A binder for this site on ThiS, a sulfur carrier protein from Planctomycetota, faces an uneven surface: a patch of aliphatic side chains with charged residues at its rim, and a glycine-rich tail that offers little besides backbone. All structures and outcomes here are computer predictions, and none has been confirmed by experiment.

The target sequence: MKLTLNGDEYSLPDDDWTVADLLEHLGLGGQAVAVEVNKQLVPKRRHDETNLTDGDVVEVVTLVGGG

The starting nanobody: QVQLVETGGGLVQPGGSLRLSCTASGYISGNDSLNWVRQAPGKGLEWLSAIDVGSGETYYVDSVKGRFTISRDNAKNTLYLQMNSLQPDDTAVYFCARVEPLGPGEFDDYWGQGTQVTVSS

Co-folded model of the target and the binder:
């Protein structure tokens, strides 16, 4: 699967990924982050249930907070 | 449940100023942090500033230091972003976000709908 991640092409080895899986892959598990998929903000509660698809445009930035 | 509503956006000339507000309708804990994030047309998210509710400590990305000031009015349950010396590349939708810690490595976040700021000559 290929994404646009923060403006750059980013490849994942397969097609069965959630936002939570992507964040773990990036080393951001447990970090407070702002996530947007195709111009829609994805709050933390929805990370585990939000599936990524080929061609998705993903934005991830770190927030202050979260302990 | 907390609802966040951003206001104060609009059209301003280069060099101008705006003050954005983010009003929370629910409880904000002293353990929470409040953030401002923006998104320019066709661009990604950019974190700008934050305030730790309990300590009052403030944080800024280097590109806005000295131009933007984050503040909070506890009595009105309102977060502010004072933006001075605005330039066309500050044009964006501005969001406020609340981060509520739930334990080690765990948090919830809450977002407003965003407010548009347009800087154009």
């Amino acid at each position: 699967m290929k994404l646009t991640l923060n403006g750059d092409e980013y490849s994942l080895p397969d097609d069965d990924w959630t936002v939570a899986d992507l964040l773990e892959h990036l080393g951001l598990g447990g970090q407070a982050v702002a996530v947007e998929v195709n111009k829609q903000l994805v709050p933390k509660r929805r990370h585990d249930e939000t599936n990524l698809t080929d061609g998705d445009v993903v934005e991830v930035v770190t927030l202050v907070g979260g302990g | 449940q907390v609802q966040l509503v951003e206001t104060g956006g609009g059209l301003v000339q280069p060099g101008g100023s705006l003050r954005l507000s983010c009003t929370a309708s629910g409880y904000i804990s002293g353990n929470d942090s409040l953030n401002w994030v923006r998104q320019a047309p066709g661009k990604g998210l950019e974190w700008l500033s934050a305030i730790d509710v309990g300590s009052g400590e403030t944080y800024y990305v280097d590109s806005v230091k000295g131009r933007f000031t984050i503040s909070r009015d506890n009595a009105k349950n309102t977060l502010y972003l004072q933006m001075n010396s605005l330039q066309p590349d500050d044009t964006a939708v501005y969001f406020c976000a609340r981060v509520e810690p739930l334990g080690p490595g765990e948090f919830d976040d809450y977002w407003g709908q965003g407010t548009q700021v347009t800087v154009s000559s």

Residues are numbered sequentially along each chain, not by an antibody scheme. Each step mutates the parent, meaning the best design so far.

The first step puts isoleucine in place of Phe107 in CDR3, whose ring touches target Gly30, Gln31, Ala32, Lys44 and Gly66. According to the prediction, the binder holds the target about as well as before, and the parent stays. Isoleucine keeps only the last three contacts, so the others seem dispensable.

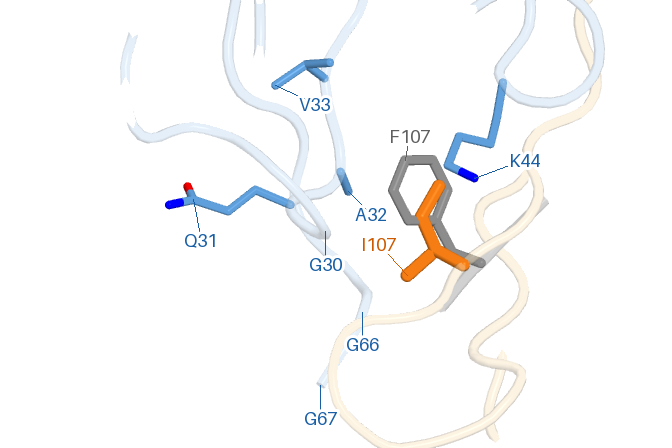
Isoleucine (orange) in place of Phe107 (gray), with target residues including Ala32, Lys44 and Gly66 in blue. The close-ups each come from a single predicted structure, whose polar contacts are dashed; the text follows the consensus of the predictions, so the two can differ.

Next come tryptophan in place of that same Phe107 and glutamate in place of Asp108, which grazes target Arg45. Predicted affinity rises, and this becomes the parent. The indole hydrogen-bonds to the backbone of target Gln31 and reaches Val33 and His47, while the glutamate brushes target Lys44 and Arg45. A larger ring with a hydrogen-bond donor may help, but neither mutation is tested alone.

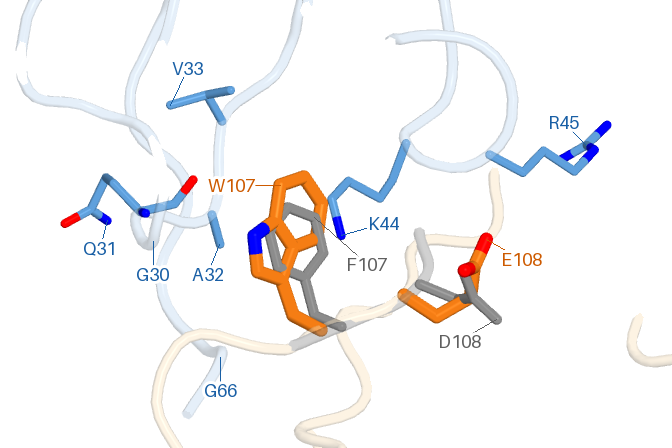
Tryptophan in place of Phe107 and glutamate in place of Asp108, near target Gln31, Lys44 and Arg45.

Aspartate in place of Gly103, which skims target Gly67, is paired with proline in place of Asp109, which touches target Pro43 and Lys44 and hydrogen-bonds to the latter's backbone. This form is predicted to perform far worse than the parent. No reliable binding geometry emerges, so contacts cannot explain the loss, although both mutations could restrict the shape of CDR3.

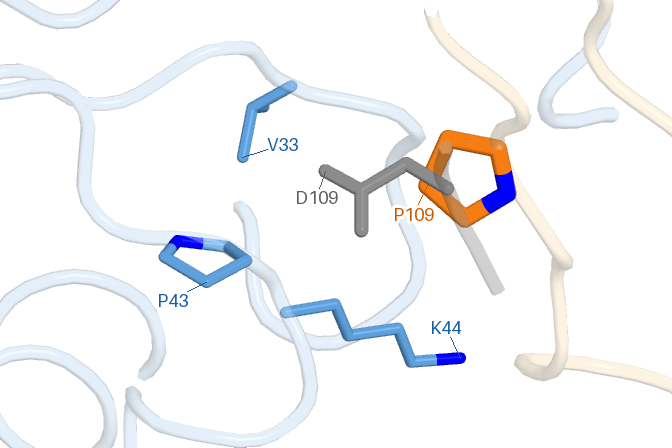
Proline in place of Asp109, near target Val33, Pro43 and Lys44.

In CDR1, tyrosine goes in place of Asn31, which has no steady target contact, and threonine in place of Ser33, which touches target Val64. The calculation places the pair level with the parent, and it is not kept. Threonine adds a contact with target Gly65 to no evident benefit, and tyrosine finds no lasting partner.

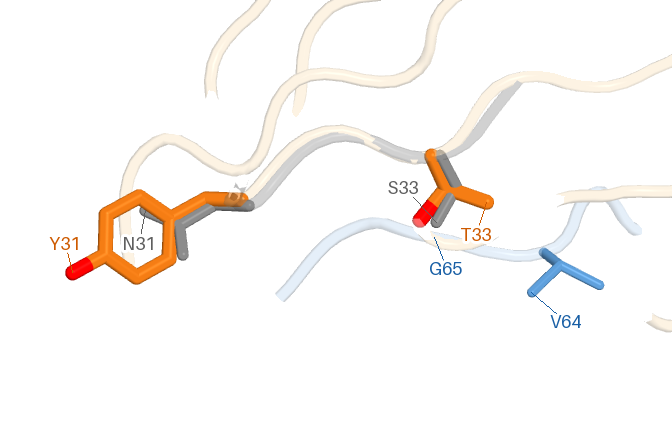
Threonine in place of Ser33 and tyrosine in place of Asn31, with target Val64 and Gly65.

Aspartate in place of Pro104, which lacks a steady contact, accompanies tyrosine in place of Trp107, the partner of target Gln31's backbone. Predicted binding is essentially unchanged, so the parent stands. The aspartate stays unengaged, while tyrosine hydrogen-bonds to the backbone of target Val33, perhaps an even trade.

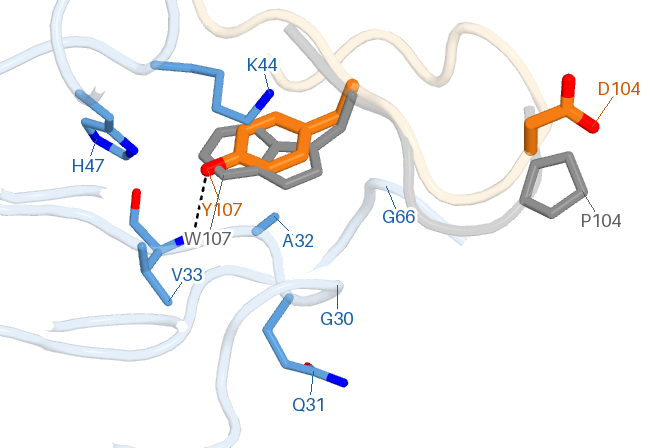
Tyrosine in place of Trp107 and aspartate in place of Pro104, with target Gln31, Val33 and His47.

The next step puts glutamate in place of Trp107 and glutamine in place of Asp109, both neighbours of target Lys44. Computed affinity falls steeply. Glutamate forms a salt bridge with that lysine, but the binder loses its hydrogen bonds to the backbone of target Gln31 and Lys44, and its Phe95 leaves target Leu41. The ion pair and a new bond from glutamine to target Val33's backbone apparently cannot compensate.

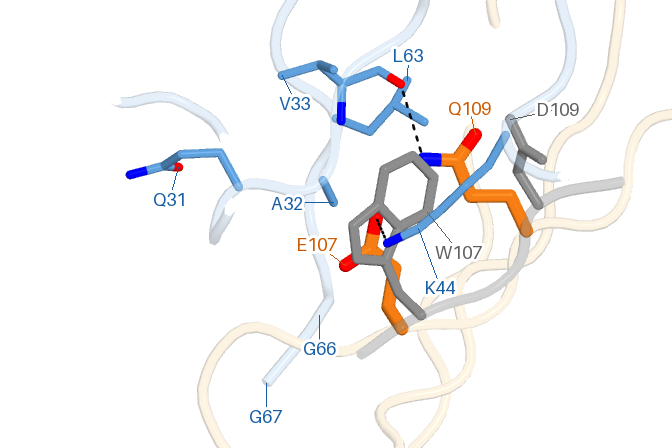
Glutamate in place of Trp107 and glutamine in place of Asp109, near target Gln31, Val33 and Lys44.

Glutamate in place of Val99 alters a CDR3 residue resting against target Leu63 and Gly65. In the model, this form does far worse than the parent. Glutamate touches only target Ala32, and binder Ser33 and Pro101 lose the tail. The likely cause is the cost of burying a charge against a nonpolar surface.

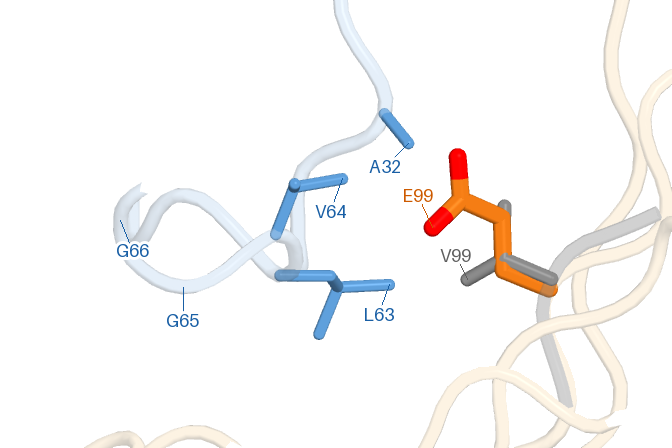
Glutamate in place of Val99, near target Ala32, Leu63 and Gly65.

Proline in place of Asn35 in CDR1 comes with leucine in place of Tyr59 in CDR2. Both original residues touch target Val64, and the asparagine also bonds to its backbone and meets target Leu63. The prediction ranks the pair below the parent. The hydrogen bond disappears, leucine shifts to target Gly65, and binder Ser33, Trp47 and Ala50 all lose target Val64. Proline's inability to donate a hydrogen bond may contribute.

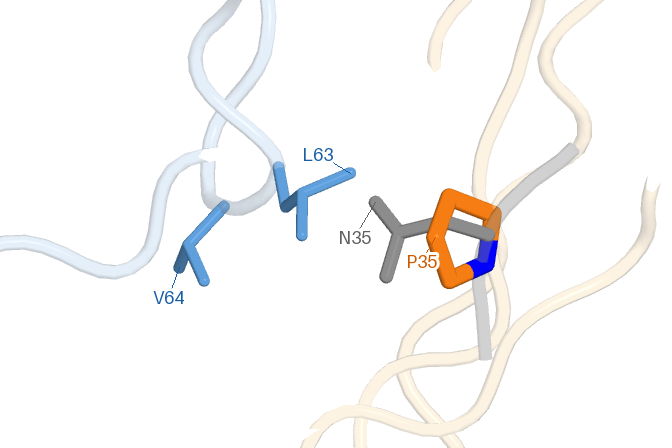
Proline in place of Asn35, near target Leu63 and Val64.

Arginine in place of Asn35 changes this partner of target Leu63 and Val64 on its own. The binder is predicted to hold the target far less well. Arginine bonds to the backbone of target Leu63 instead, and binder Ser33, Trp47 and Ala50 again lose target Val64. The long, charged side chain probably displaces the tail.

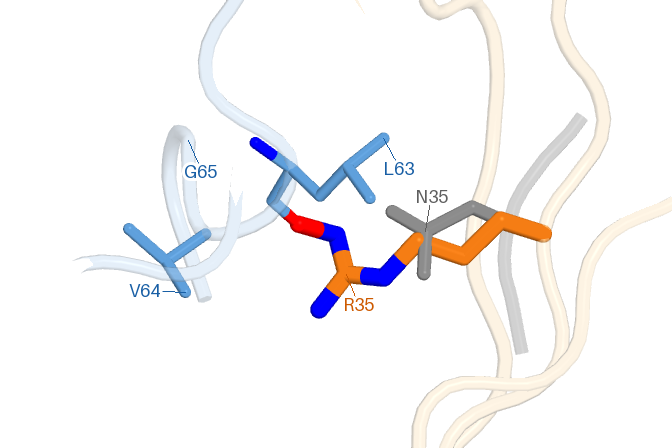
Arginine in place of Asn35, near target Leu63, Val64 and Gly65.

Tyrosine in place of Asn31, still without a steady partner, is now tried alone. Expected affinity is flat, and the parent stays. Tyrosine makes no lasting contact either, which presumably explains the indifference.

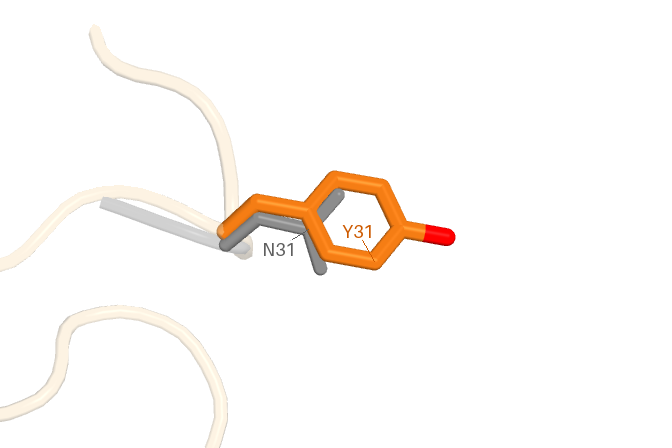
Tyrosine in place of Asn31, with no target residue close enough to show.

Aspartate in place of Asn35, the link to target Val64's backbone, is combined with methionine in place of Gly105, which brushes target Gly30 and Gly67. This form is modelled to perform worse than the parent. Methionine settles against target Gly30, but aspartate loses the hydrogen bond and only grazes target Leu63 and Val64. A carboxylate lacks the amide's donor, a plausible cause, though methionine may share the blame.

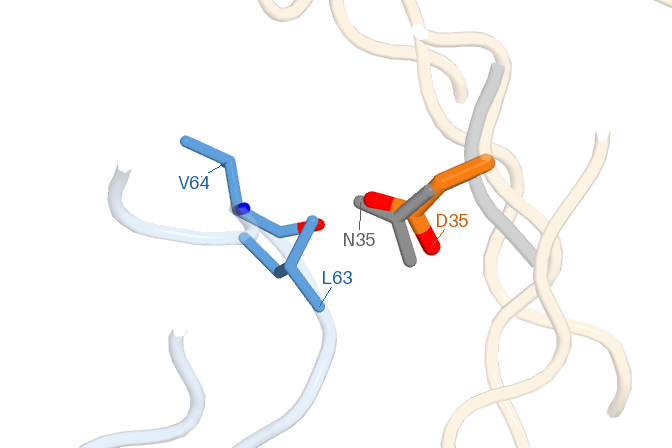
Aspartate in place of Asn35, near target Leu63 and Val64.

Tyrosine goes in place of Pro101, which touches target Gly66, and aspartate in place of Glu106, which lightly contacts target Lys44 and Gly67. The calculation puts this variant below the parent. Neither new residue holds a steady contact, and binder Val99 loses target Gly65, suggesting that loop and tail drift apart.

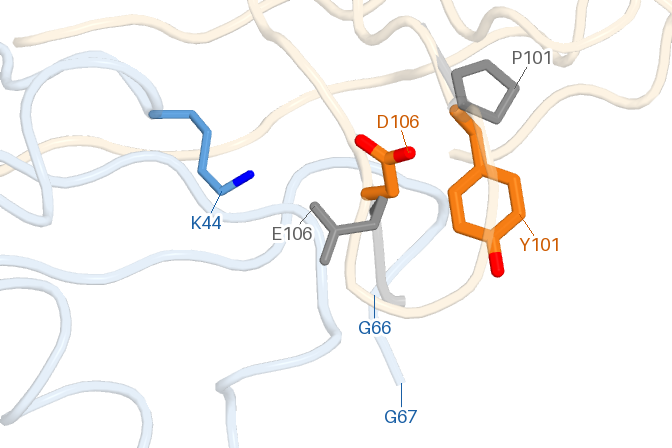
Tyrosine in place of Pro101 and aspartate in place of Glu106, with target Lys44, Gly66 and Gly67.

Valine in place of Asn35 and phenylalanine in place of Asp109 change the residues bonded to the backbone of target Val64 and Lys44, respectively. The predicted grip is far weaker. The model cannot place the binder with confidence, so it is only a conjecture that nonpolar replacements leave those backbone groups unsatisfied.

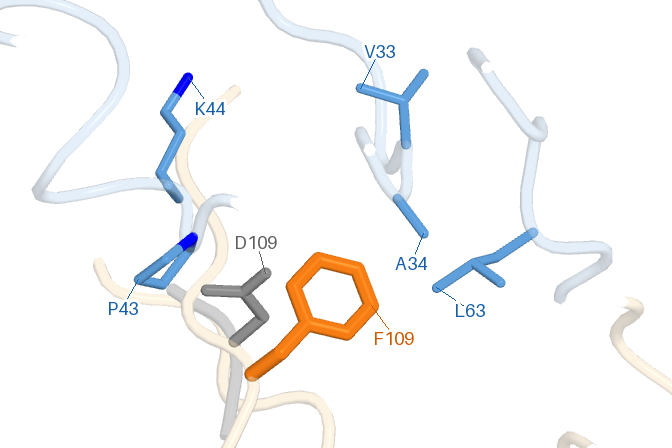
Phenylalanine in place of Asp109, near target Pro43, Lys44 and Leu63.

Tyrosine in place of Pro101 returns, now with glutamine in place of Trp107. Both old residues touch target Gly66, and the indole also spans target Gln31 to Val33, Lys44 and His47. Predicted affinity goes up, making this the parent. Tyrosine lies against target Gly66 and Gly67, while glutamine bonds to the backbone of target Gly30 and touches Ala32. Binder Asn31 gains a backbone-to-backbone hydrogen bond with target Gly67, and binder Ser33 bonds to target Val64's backbone. Since the same tyrosine found no contact alongside Trp107 and Asp106, its value probably depends on the surrounding loop.

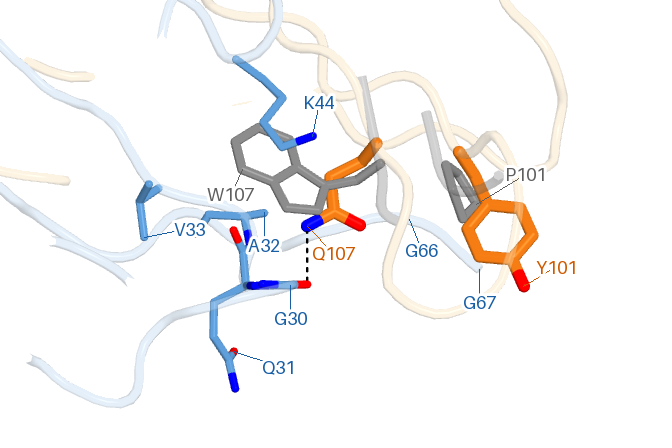
Glutamine in place of Trp107 and tyrosine in place of Pro101, near target Gly30, Gly66 and Gly67.

Threonine in place of Ser33, which now both touches and hydrogen-bonds to target Val64, is tried alone. This form is predicted to outperform the parent and replaces it. Threonine keeps the bond and adds target Gly65. It brought no gain earlier alongside Tyr31, so its methyl group may pay only once the tail is held in this arrangement.

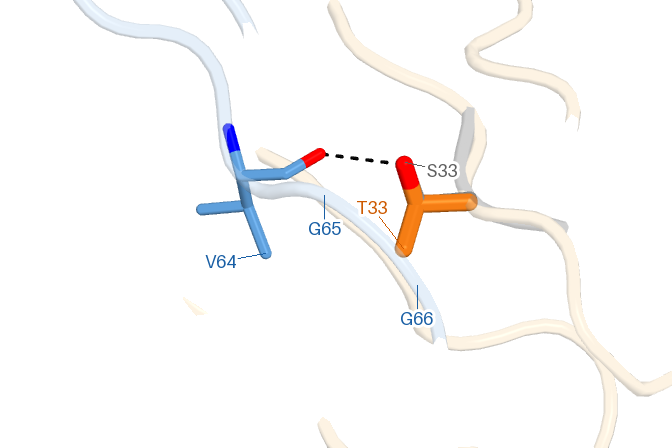
Threonine in place of Ser33, near target Val64, Gly65 and Gly66.

Glutamine in place of Thr33 lengthens the side chain lying against target Val64 and Gly65. The prediction places it far below the parent. Glutamine retains the bond to target Val64, but binder Asn31 and Asn35 both lose their hydrogen bonds to the tail. The extra length likely pushes the tail out of position.

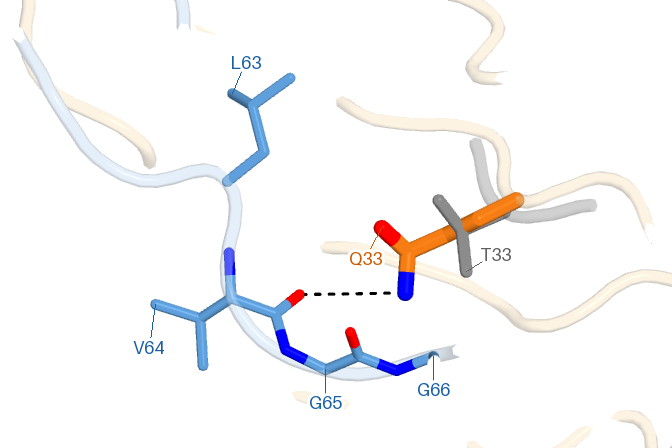
Glutamine in place of Thr33, near target Leu63, Val64 and Gly65.

The best design overall carries Thr33, Tyr101, Gln107 and Glu108. It is predicted to bind far better than the start, with a confidently modelled interface.

Its sequence: QVQLVETGGGLVQPGGSLRLSCTASGYISGNDTLNWVRQAPGKGLEWLSAIDVGSGETYYVDSVKGRFTISRDNAKNTLYLQMNSLQPDDTAVYFCARVEYLGPGEQEDYWGQGTQVTVSS

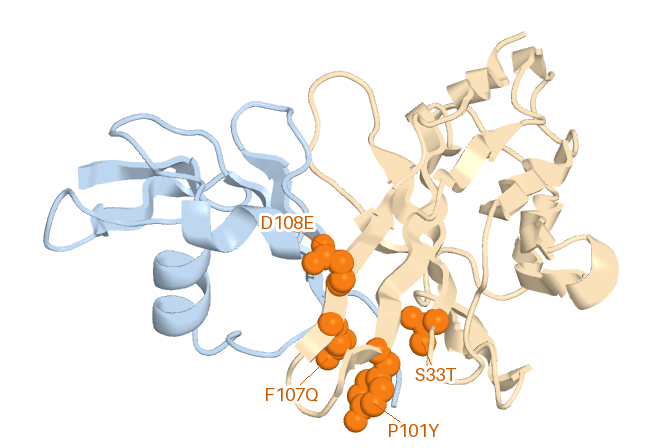
The final complex, with the target pale blue, the binder pale orange and side chains that differ from the start as orange spheres.

The predictions favor a binder that surrounds target Leu63 and Val64 with nonpolar side chains and hydrogen-bonds to the nearby backbone. Binder Trp47, Ala50, Tyr59, Val99 and Trp111 provide that cover, with Leu45 and Phe95 extending it to target Ala34 and Leu41, although only Val99 is probed alone. Along the tail, the preferred binder residues are asparagine at 35, a compact threonine at 33, and tyrosine at 101 when paired with glutamine at 107, a position that accepts varied side chains. At the rim, binder Glu108 and Asp109 bond to target Lys44's backbone, and the glutamate also bonds to that of target Arg45.

The predictions disfavor glutamate at binder position 99 and long side chains at 33 or 35. Every variant that replaces Asn35 or Asp109 ranks lower, though Asp109 is never changed alone, and a new salt bridge appears to be a poor exchange for hydrogen bonds to the target's backbone.